Notes on a minibinder for a UspA-family protein

The target is a nucleotide-binding protein of the UspA family, from Nitrososphaerota; the chain used may be one domain of it. Universal stress proteins such as UspA are known for their roles in coping with stress.

Target sequence: MFSKILVGIDGSEYSRNAVNYALDLAVKYGSELFLLAIVPSKVHHGDSSGVFGMVAPSYFNEYKKEAEKWFEEIISHINKENTIDSSTRVKSEVITTPFSTPASILNYAEERDVDLIVIGTRGNSGLKKMLLGSVAADVVTYSYCPVLVVK

The site has two characters. One part is greasy and aromatic: target Phe52, Met54, Pro98 and Phe99 in loops, with Ala103 and Leu106 on a neighbouring helix. The other is acidic, with Glu110, Glu111, Asp113 and Asp138, and target Tyr142 and Tyr144 lie close by. The binder is an 85-residue chain of three helices, and it meets this site mainly through helices 2 and 3. Every structure here is modelled, and the direction of each change in binding is a computed prediction that no measurement has confirmed.

Starting binder, the first template: NLFEEILEILEELKKIVKKSKSEDIIKRGENYVAIIKKDLKELFEEVKKNPDVDKEYVEKHLEKRKKHVKKTLENYTKKVEEENQ

Predicted complex (target, then binder):
């Protein structure tokens, strides 16, 4: 049970808490751990008209650097704790896509036959006191496997 | 166009999973079709609404999505065929 655990990461406190829970489960179950960051392809136009065009390539590079830094911090923590062999059991990926974050998470999970998805209750917004963010709600709704939503 | 091609593959996937005797396989496949369809419709509306969108970027990712959906169809087809052996 829980041989392949996927964690959605966006740099928020919610996603950092999610990583801590997923790591604990991976230690206990001997799981492979997949760390996934989705780079949003939309740029909010300042006047609420929604997205036009795709994000500039420099934005993708900056976000990718930031996500790789998050992954390095997580892997450093794992190595310091000496709990699992990160070189063989931890995979990390940054995906840039015009598709939605929940669909991208679920597609990634399907491709790898993930059997547990771990996500925070909210993403980068952090400012709204909502019970469940839209990404988490969609992942819970459409997931084929258990979802652990971490507050 | 690529949107229509992916939708056709998703319809075929939906037909294949409904042949399964496993409710888990049916539910898993139908959920996959549902979220990918929803996502595709949302992207189609974004592209239609915003003529300045980078069409080459969108087409590149639609091709990637098509490959993934085709592979998923193949995987489910095998799972359902194996039930009948």
């Amino acid at each position: 049970m829980f041989s392949k655990i996927l964690v959605g990461i966006d740099g928020s406190e919610y996603s950092r808490n999610a990583v801590n829970y997923a790591l604990d489960l991976a230690v206990k179950y001997g799981s492979e751990l997949f760390l996934l960051a989705i780079v949003p392809s939309k740029v909010h136009h300042g006047d609420s008209s929604g997205v036009f065009g795709m994000v500039a390539p420099s934005y993708f590079n900056e976000y990718k650097k930031e996500a790789e830094k998050w992954f390095e911090e997580i892997i450093s923590h794992i190595n310091k704790e000496n709990t699992i062999d990160s070189s063989t059991r931890v995979k990390s990926e940054v995906i840039t896509t015009p598709f939605s974050t929940p669909a991208s998470i679920l597609n990634y999970a399907e491709e790898r036959d993930v059997d547990l998805i771990v996500i925070g209750t909210r993403g980068n917004s952090g400012l709204k006191k909502m019970l469940l963010g839209s990404v988490a709600a969609d992942v819970v709704t459409y997931s084929y496997c258990p979802v652990l939503v971490v507050k | 166009n690529l949107f229509e091609e992916i939708l056709e593959i998703l319809e075929e996937l939906k037909k294949i999973v409904k042949k399964s005797k496993s409710e888990d396989i049916i539910k898993r496949g139908e959920n996959y079709v549902a979220i990918i369809k929803k996502d595709l419709k949302e992207l189609f509306e974004e592209v239609k609404k915003n003529p300045d969108v980078d069409k080459e970027y969108v087409e590149k990712h639609l091709e990637k999505r098509k490959k993934h959906v085709k592979k998923t169809l193949e995987n489910y087809t095998k799972k359902v065929e194996e039930e009948n052996q």

Let's talk about Glu12→Lys with His68→Met. Binder Glu12, on helix 1, has no steady contact with the target. His68, on helix 3, hydrogen-bonds to target Asn107 and Glu111. The pair isn't predicted to change binding, so the template stays. Met68 only grazes Asn107 and Glu111, and Lys12 still touches nothing. Methionine can't replace the hydrogen bonds, but the model seems to place little weight on them.

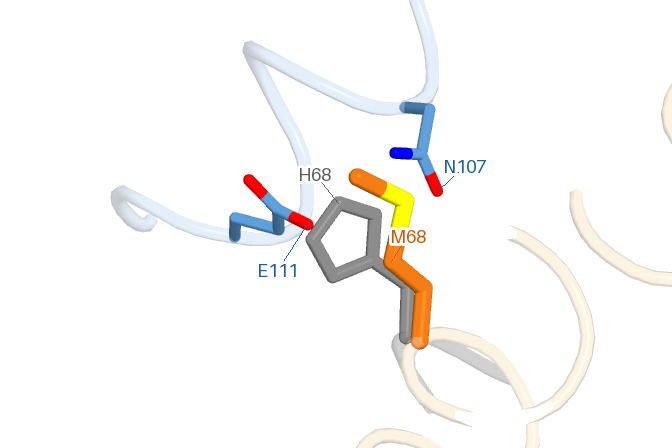
Close-up of His68→Met, with the old side chain in gray, the new one in orange and target residues Asn107 and Glu111 in blue. Throughout, dashed lines are the polar contacts of just the one model drawn; the description keeps to bonds found in a majority of the models.

The next round combines Asp39→Gln and Leu40→Ile on helix 2 with Asn50→Asp in the loop after it. Asp39 hydrogen-bonds to target Ser100 and packs against Phe99 and Ala103; Leu40 leans on Phe99, and Asn50 on Phe52. If these three are introduced into the binder, binding is predicted to weaken, and the template is kept. Gln39 still touches Phe99 and Ala103 but loses Ser100, while Asp50 now hydrogen-bonds to target His44. The binder also shifts in the model. Losing the charged partner for Ser100 may be part of the cost.

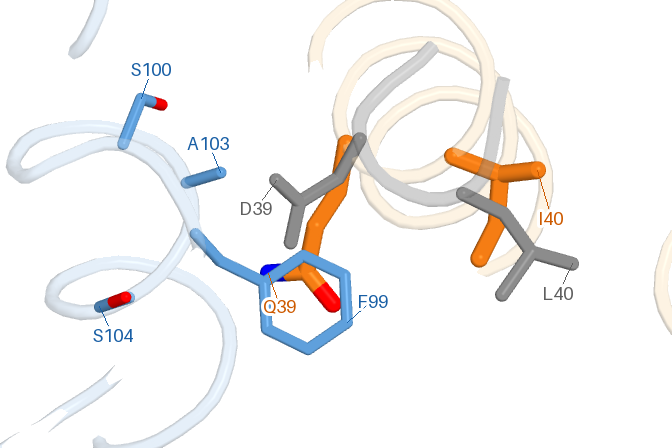
Close-up of Asp39→Gln and Leu40→Ile, with target residues Phe99, Ser100, Ala103 and Ser104.

Now Asp39→Tyr comes with Lys49→Asn, also on helix 2, and Tyr57→Ala on helix 3. Asp39 holds Ser100 as before, Lys49 touches nothing steadily, and Tyr57 packs against target Met54 and Pro98. Following these substitutions, the target is expected to be bound worse than by the running best, which remains the template. Tyr39 rests on Ser100 without the hydrogen bonds, and Ala57 hardly reaches Met54. Alanine is probably too small to fill tyrosine's place, though the round doesn't separate the changes.

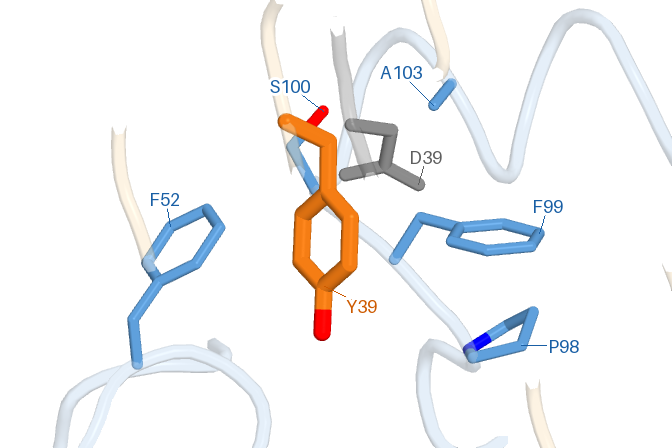
Close-up of Asp39→Tyr, with target residues Phe52, Pro98, Phe99, Ser100 and Ala103.

Ala34→Glu and Ile35→Leu are neighbours on helix 2. Ala34 packs against target Tyr142; Ile35 reaches Ala103, Leu106 and Tyr142. Note: the pair is expected to weaken the complex with the target, and it is not carried forward. Both new side chains keep the old contacts, so the contacts don't explain the result. One possibility is that Glu34 adds negative charge to a binder facing an acidic site.

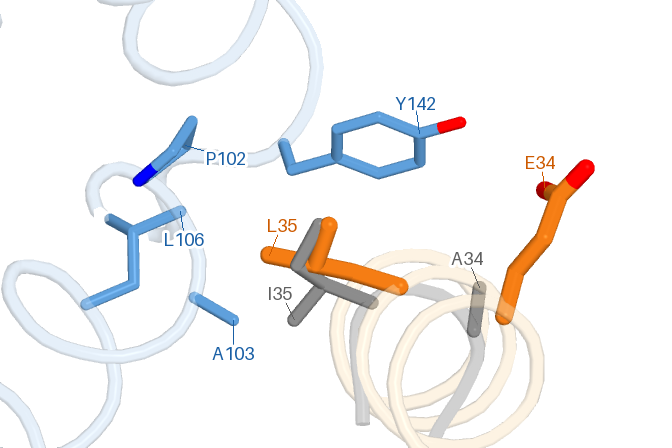
Close-up of Ala34→Glu and Ile35→Leu, with target residues Pro102, Ala103, Leu106 and Tyr142.

Let's talk about Arg28→Tyr on helix 2 and Val53→Gly in the loop. Arg28 forms salt bridges with target Glu110 and Asp113 and packs on Tyr144; Val53 touches Met54. Binding is predicted to stay about the same, and the template doesn't change. Tyr28 keeps Tyr144 but gives up both salt bridges, and Gly53 has no steady contact. On contacts alone a loss would seem likely, so the even result is unexplained.

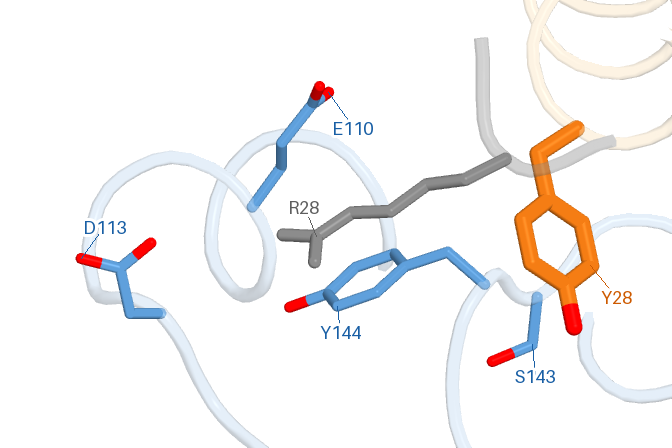
Close-up of Arg28→Tyr, with target residues Glu110, Asp113, Ser143 and Tyr144.

Three substitutions follow: Ala34→Tyr and Ile35→Ser on helix 2, and His68→Lys on helix 3. The old residues touch Tyr142; Ala103, Leu106 and Tyr142; and Asn107 and Glu111, in that order. If all three are introduced, binding is predicted to weaken greatly, so the template stands. The model finds no placement it trusts, which leaves no new contacts to read. Small, polar serine is a poor stand-in for isoleucine against a greasy surface, but the blame can't be divided.

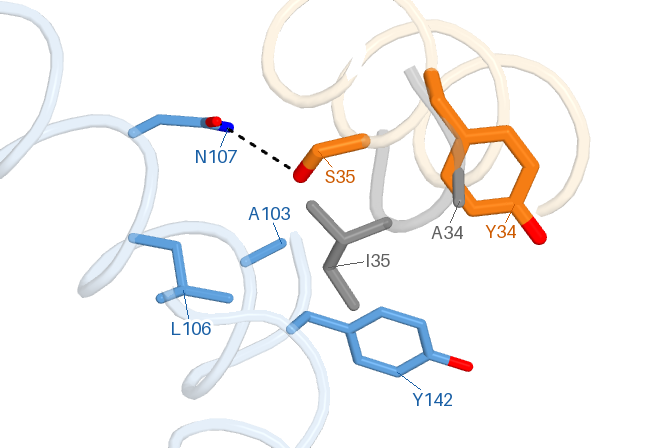
Close-up of Ala34→Tyr and Ile35→Ser, with target residues Ala103, Leu106, Asn107 and Tyr142.

Lys60→Glu and Lys64→Phe both fall on helix 3, where neither lysine has a steady contact with the target. Following this pair, the target is expected to be bound better than by the running best, and the changed binder becomes the template. Phe64 packs against target Pro98 and Phe99, while Glu60 only skims Met54. The binder settles differently, and Asn31 gains a hydrogen bond to the backbone of Tyr142. An aromatic side chain suits this greasy patch, which is the likelier source of the gain.

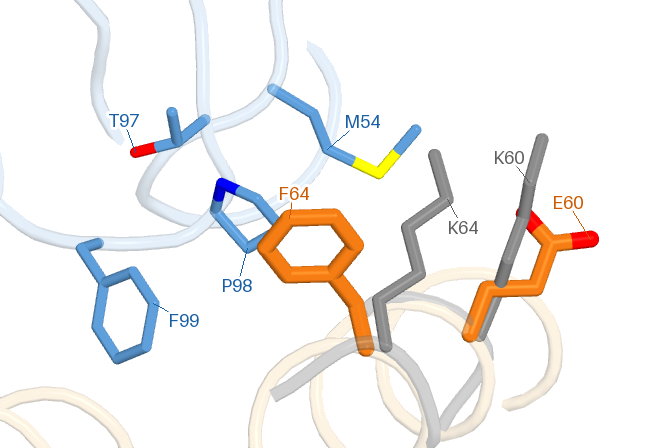
Close-up of Lys60→Glu and Lys64→Phe, the old binder laid onto the new pose, with target residues Met54, Thr97, Pro98 and Phe99.

In the new template, His61 on helix 3 packs among target Val51, Phe52, Met54 and Pro98, and hydrogen-bonds to the backbone of Phe52. His68 touches Phe99 and Asn107 and hydrogen-bonds to Glu111. This round makes them His61→Glu and His68→Gln. Note: the pair is expected to weaken the complex severely, and the template is retained. Glu61 keeps only Pro98, Gln68 keeps only Glu111, and Phe64 loses Phe99 as the binder shifts. Lost packing is a reasonable reading.

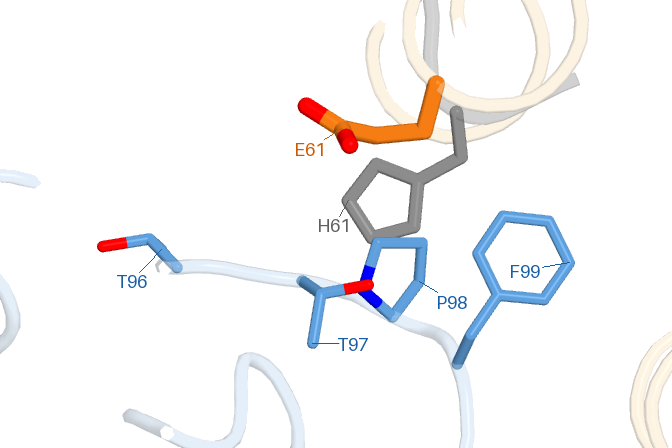
Close-up of His61→Glu, the old binder laid onto the new pose, with target residues Thr96, Thr97, Pro98 and Phe99.

Let's talk about Arg28→Tyr again, now with Asn50→His in the loop and Arg65→Phe on helix 3. Arg28 still pairs with Glu110 and Asp113, Asn50 touches target His45, and Arg65 packs on Phe99 and hydrogen-bonds to the backbone of Pro98. The trio is predicted to hurt binding, and the template holds. Phe65 packs on Pro98 and Phe99, Tyr28 stays by Tyr144, and His50 touches nothing steadily. The lost salt bridges may matter more than the added aromatic surface.

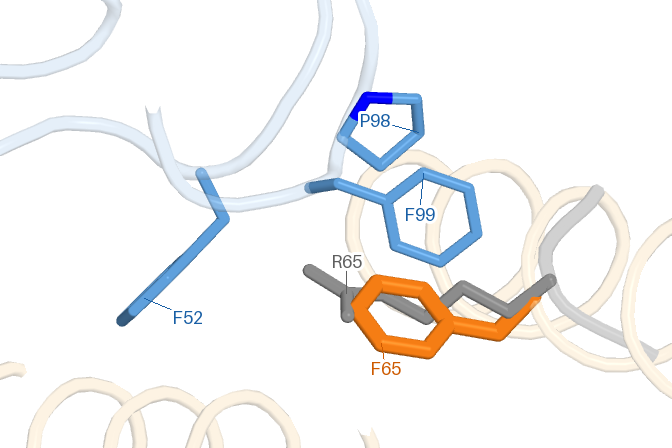
Close-up of Arg65→Phe, with target residues Phe52, Pro98 and Phe99.

Arg28→Tyr returns with Leu43→Arg on helix 2 and Val58→Pro on helix 3. Leu43 packs on target Phe52, and Val58 has no steady contact. If these are introduced, binding is predicted to weaken by a wide margin; the template goes on unchanged. Arg43 scarcely meets Phe52, Tyr28 keeps only Tyr144, and the binder moves. Proline tends to disrupt a helix, so Pro58 may do harm without touching the target.

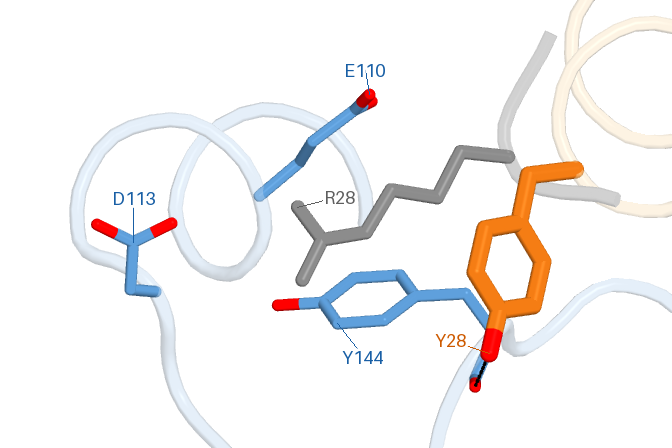
Close-up of Arg28→Tyr, with target residues Glu110, Asp113 and Tyr144.

Asn50→Ser, His61→Lys and Phe64→Lys come together. Asn50 touches His45, His61 sits among Val51, Phe52, Met54 and Pro98, and Phe64 covers Pro98 and Phe99. Following them, the target is expected to be bound far worse than by the running best, so none is kept. Lys64 has no steady contact, Lys61 retains Pro98 and hydrogen-bonds to the backbone of Thr96, and Ser50 just brushes Phe52. A charged lysine gives the greasy patch little to pack against.

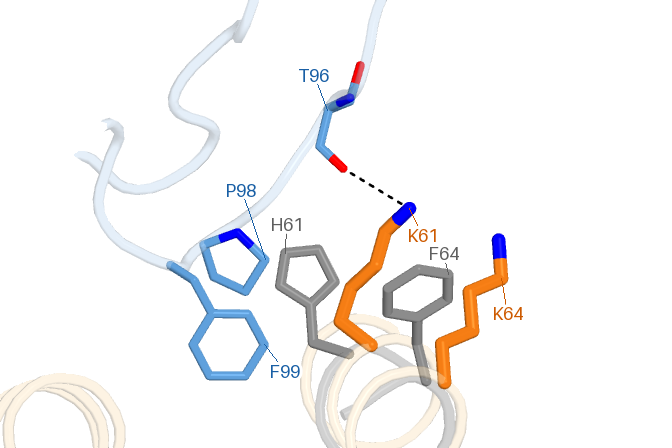
Close-up of His61→Lys and Phe64→Lys, the old binder laid onto the new pose, with target residues Thr96, Pro98 and Phe99.

Asn31→Asp on helix 2 joins Asn50→Ser in the loop and Tyr57→Ile on helix 3. Asn31 hydrogen-bonds to the backbone of target Tyr142 and Ser143, Asn50 touches His45, and Tyr57 packs on Val51. Note: the three are expected to weaken the complex, and the template remains. Asp31 still packs on Tyr142 but loses both hydrogen bonds, while Ser50 and Ile57 have no steady contact. Those losses fit the result, without showing which counts most.

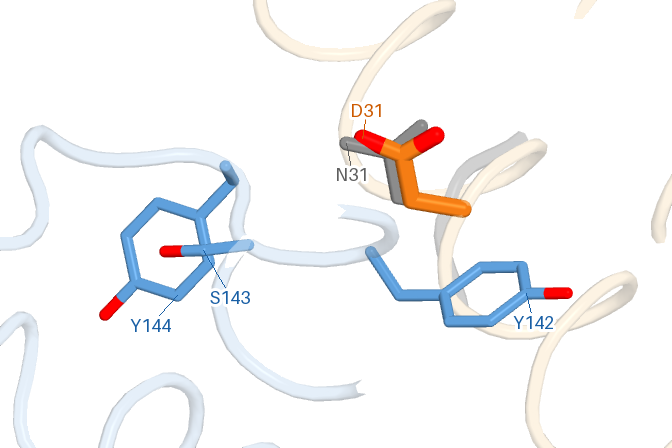
Close-up of Asn31→Asp, with target residues Tyr142, Ser143 and Tyr144.

Let's talk about Arg28→Ile and Phe64→Gln. Arg28 makes its salt bridges with Glu110 and Asp113, and Phe64 packs on Pro98 and Phe99. The pair is predicted to hurt binding badly, and the template is untouched. No trustworthy placement emerges, so new contacts can't be described. Isoleucine has no charge to offer the acids, and glutamine is more polar than the patch seems to favor.

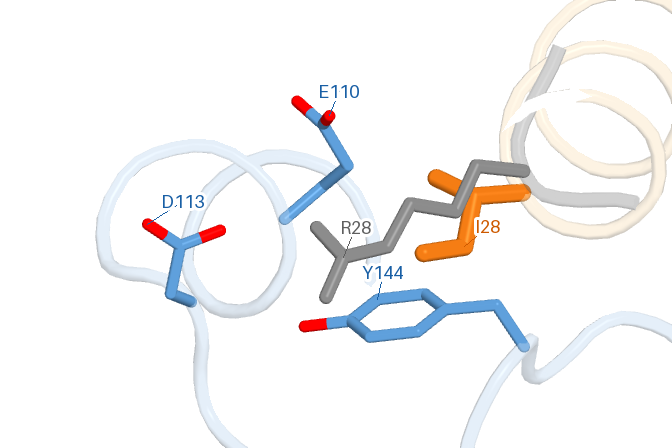
Close-up of Arg28→Ile, the variant laid onto the earlier design's pose, with target residues Glu110, Asp113 and Tyr144.

Tyr32→Phe on helix 2 is paired with Phe64→Lys. Tyr32 merely grazes target Asn107, and Phe64 covers Pro98 and Phe99. If both are introduced, binding is predicted to weaken greatly, and the template survives. Phe32 lies lightly against Asn107 and Glu110, Lys64 has no steady contact, and His61 loses Phe52 as the binder shifts. The loss of Phe64's packing is the likelier cause, since position 32 changes so little.

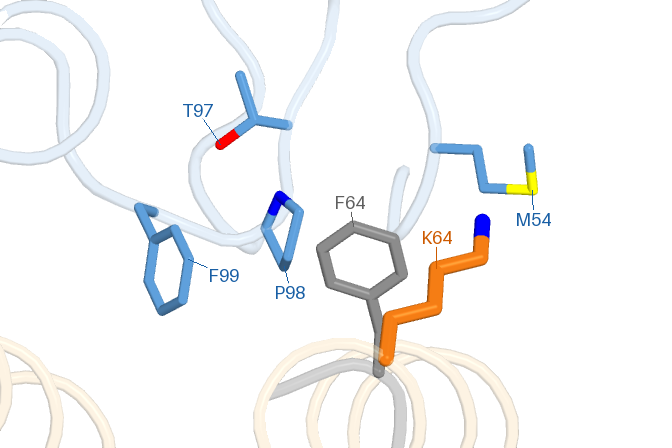
Close-up of Phe64→Lys, with target residues Met54, Thr97, Pro98 and Phe99.

Glu46→Phe on helix 2 comes with His61→Glu and Thr72→Lys on helix 3. Glu46 packs on target Val43, His61 has its contacts around Phe52 and Pro98, and Thr72 has none that last. Following these substitutions, the target is expected to be bound better than by the running best, and all three enter the template. Phe46 packs on Val43, His45 and Phe52, and Lys72 forms salt bridges with Glu110 and Glu111, while Glu61 keeps only Pro98. The new aromatic and charge contacts plausibly outweigh what His61 gave up.

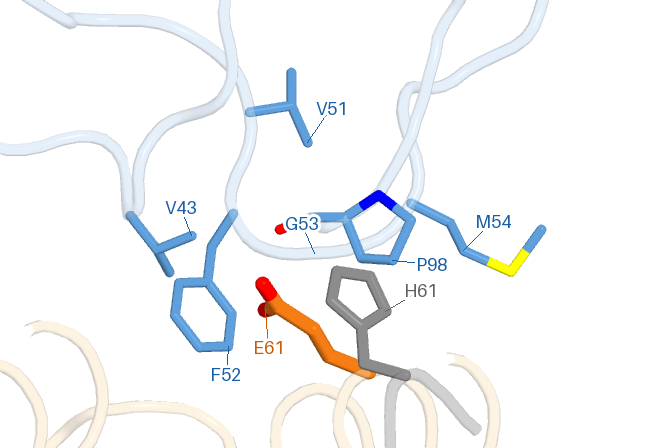
Close-up of His61→Glu, with target residues Val43, Val51, Phe52, Gly53, Met54 and Pro98.

Leu7→Phe on helix 1 and Glu56→Lys on helix 3 change residues without steady contacts; His68→Phe changes one that packs on Phe99 and Asn107. Note: the trio is expected to leave the complex about as strong as before, and the template stays. Phe68 packs on Pro98 and Phe99, but Tyr32 loses Asn107 and Asp39 loses Phe99. Gains and losses may roughly cancel.

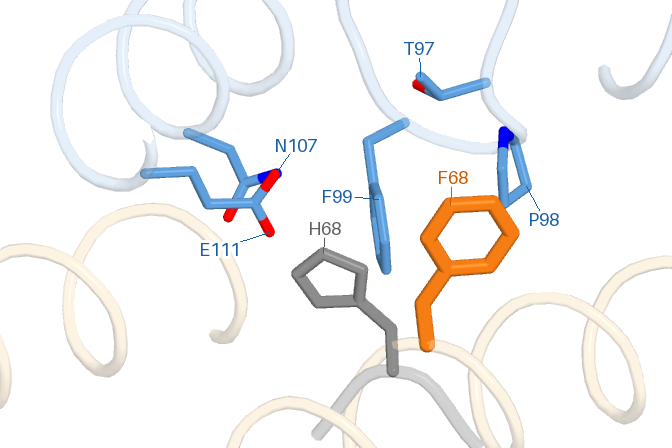
Close-up of His68→Phe, with target residues Thr97, Pro98, Phe99, Asn107 and Glu111.

The best design overall is therefore the template carrying Glu46→Phe, Lys60→Glu, His61→Glu, Lys64→Phe and Thr72→Lys. It is predicted to bind far better than the starting binder, and its modelled interface is a confident one.

Final binder: NLFEEILEILEELKKIVKKSKSEDIIKRGENYVAIIKKDLKELFEFVKKNPDVDKEYVEEELEFRKKHVKKKLENYTKKVEEENQ

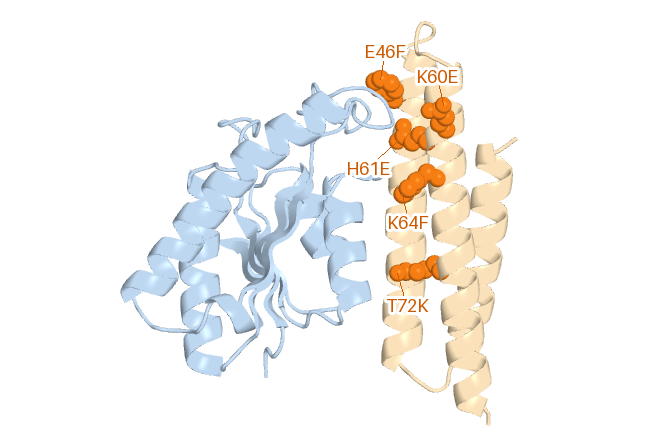
The whole final complex, with the target in pale blue, the binder in pale orange and the side chains that differ from the start as orange spheres.

What does this target want from a binder? The predictions favor an aromatic side chain at binder position 64, against target Pro98 and Phe99: lysine and glutamine there appear only in rounds that fare far worse, though always with other changes. Phe46 does similar work against Val43, His45 and Phe52, but its share of the gain isn't isolated. Leu43 and Tyr57 also serve the greasy side, and arginine at 43 or a smaller residue at 57 comes only with losses.

Toward the acidic side, positive charge fits best. Lys72 meets Glu110 and Glu111, Arg28 meets Glu110 and Asp113, and Lys38, never varied, meets Asp138. Arg28 isn't strictly essential, since one round with Tyr28 holds level.

Between these regions, Asp39 suits Ser100 and Asn31 suits the backbone of Tyr142 and Ser143; replacements at either come only in weaker rounds. Positions 34 and 35 look best left as alanine and isoleucine. Position 68 accepts methionine or phenylalanine in rounds that hold level, whereas lysine and glutamine appear in much weaker ones. Glu61 falls in both a losing and a winning round, so its value depends on its company or remains unclear. The things to avoid are polar side chains on the Pro98 and Phe99 patch, extra negative charge near the target's acids, and proline within a binder helix, the last two resting on single, mixed rounds.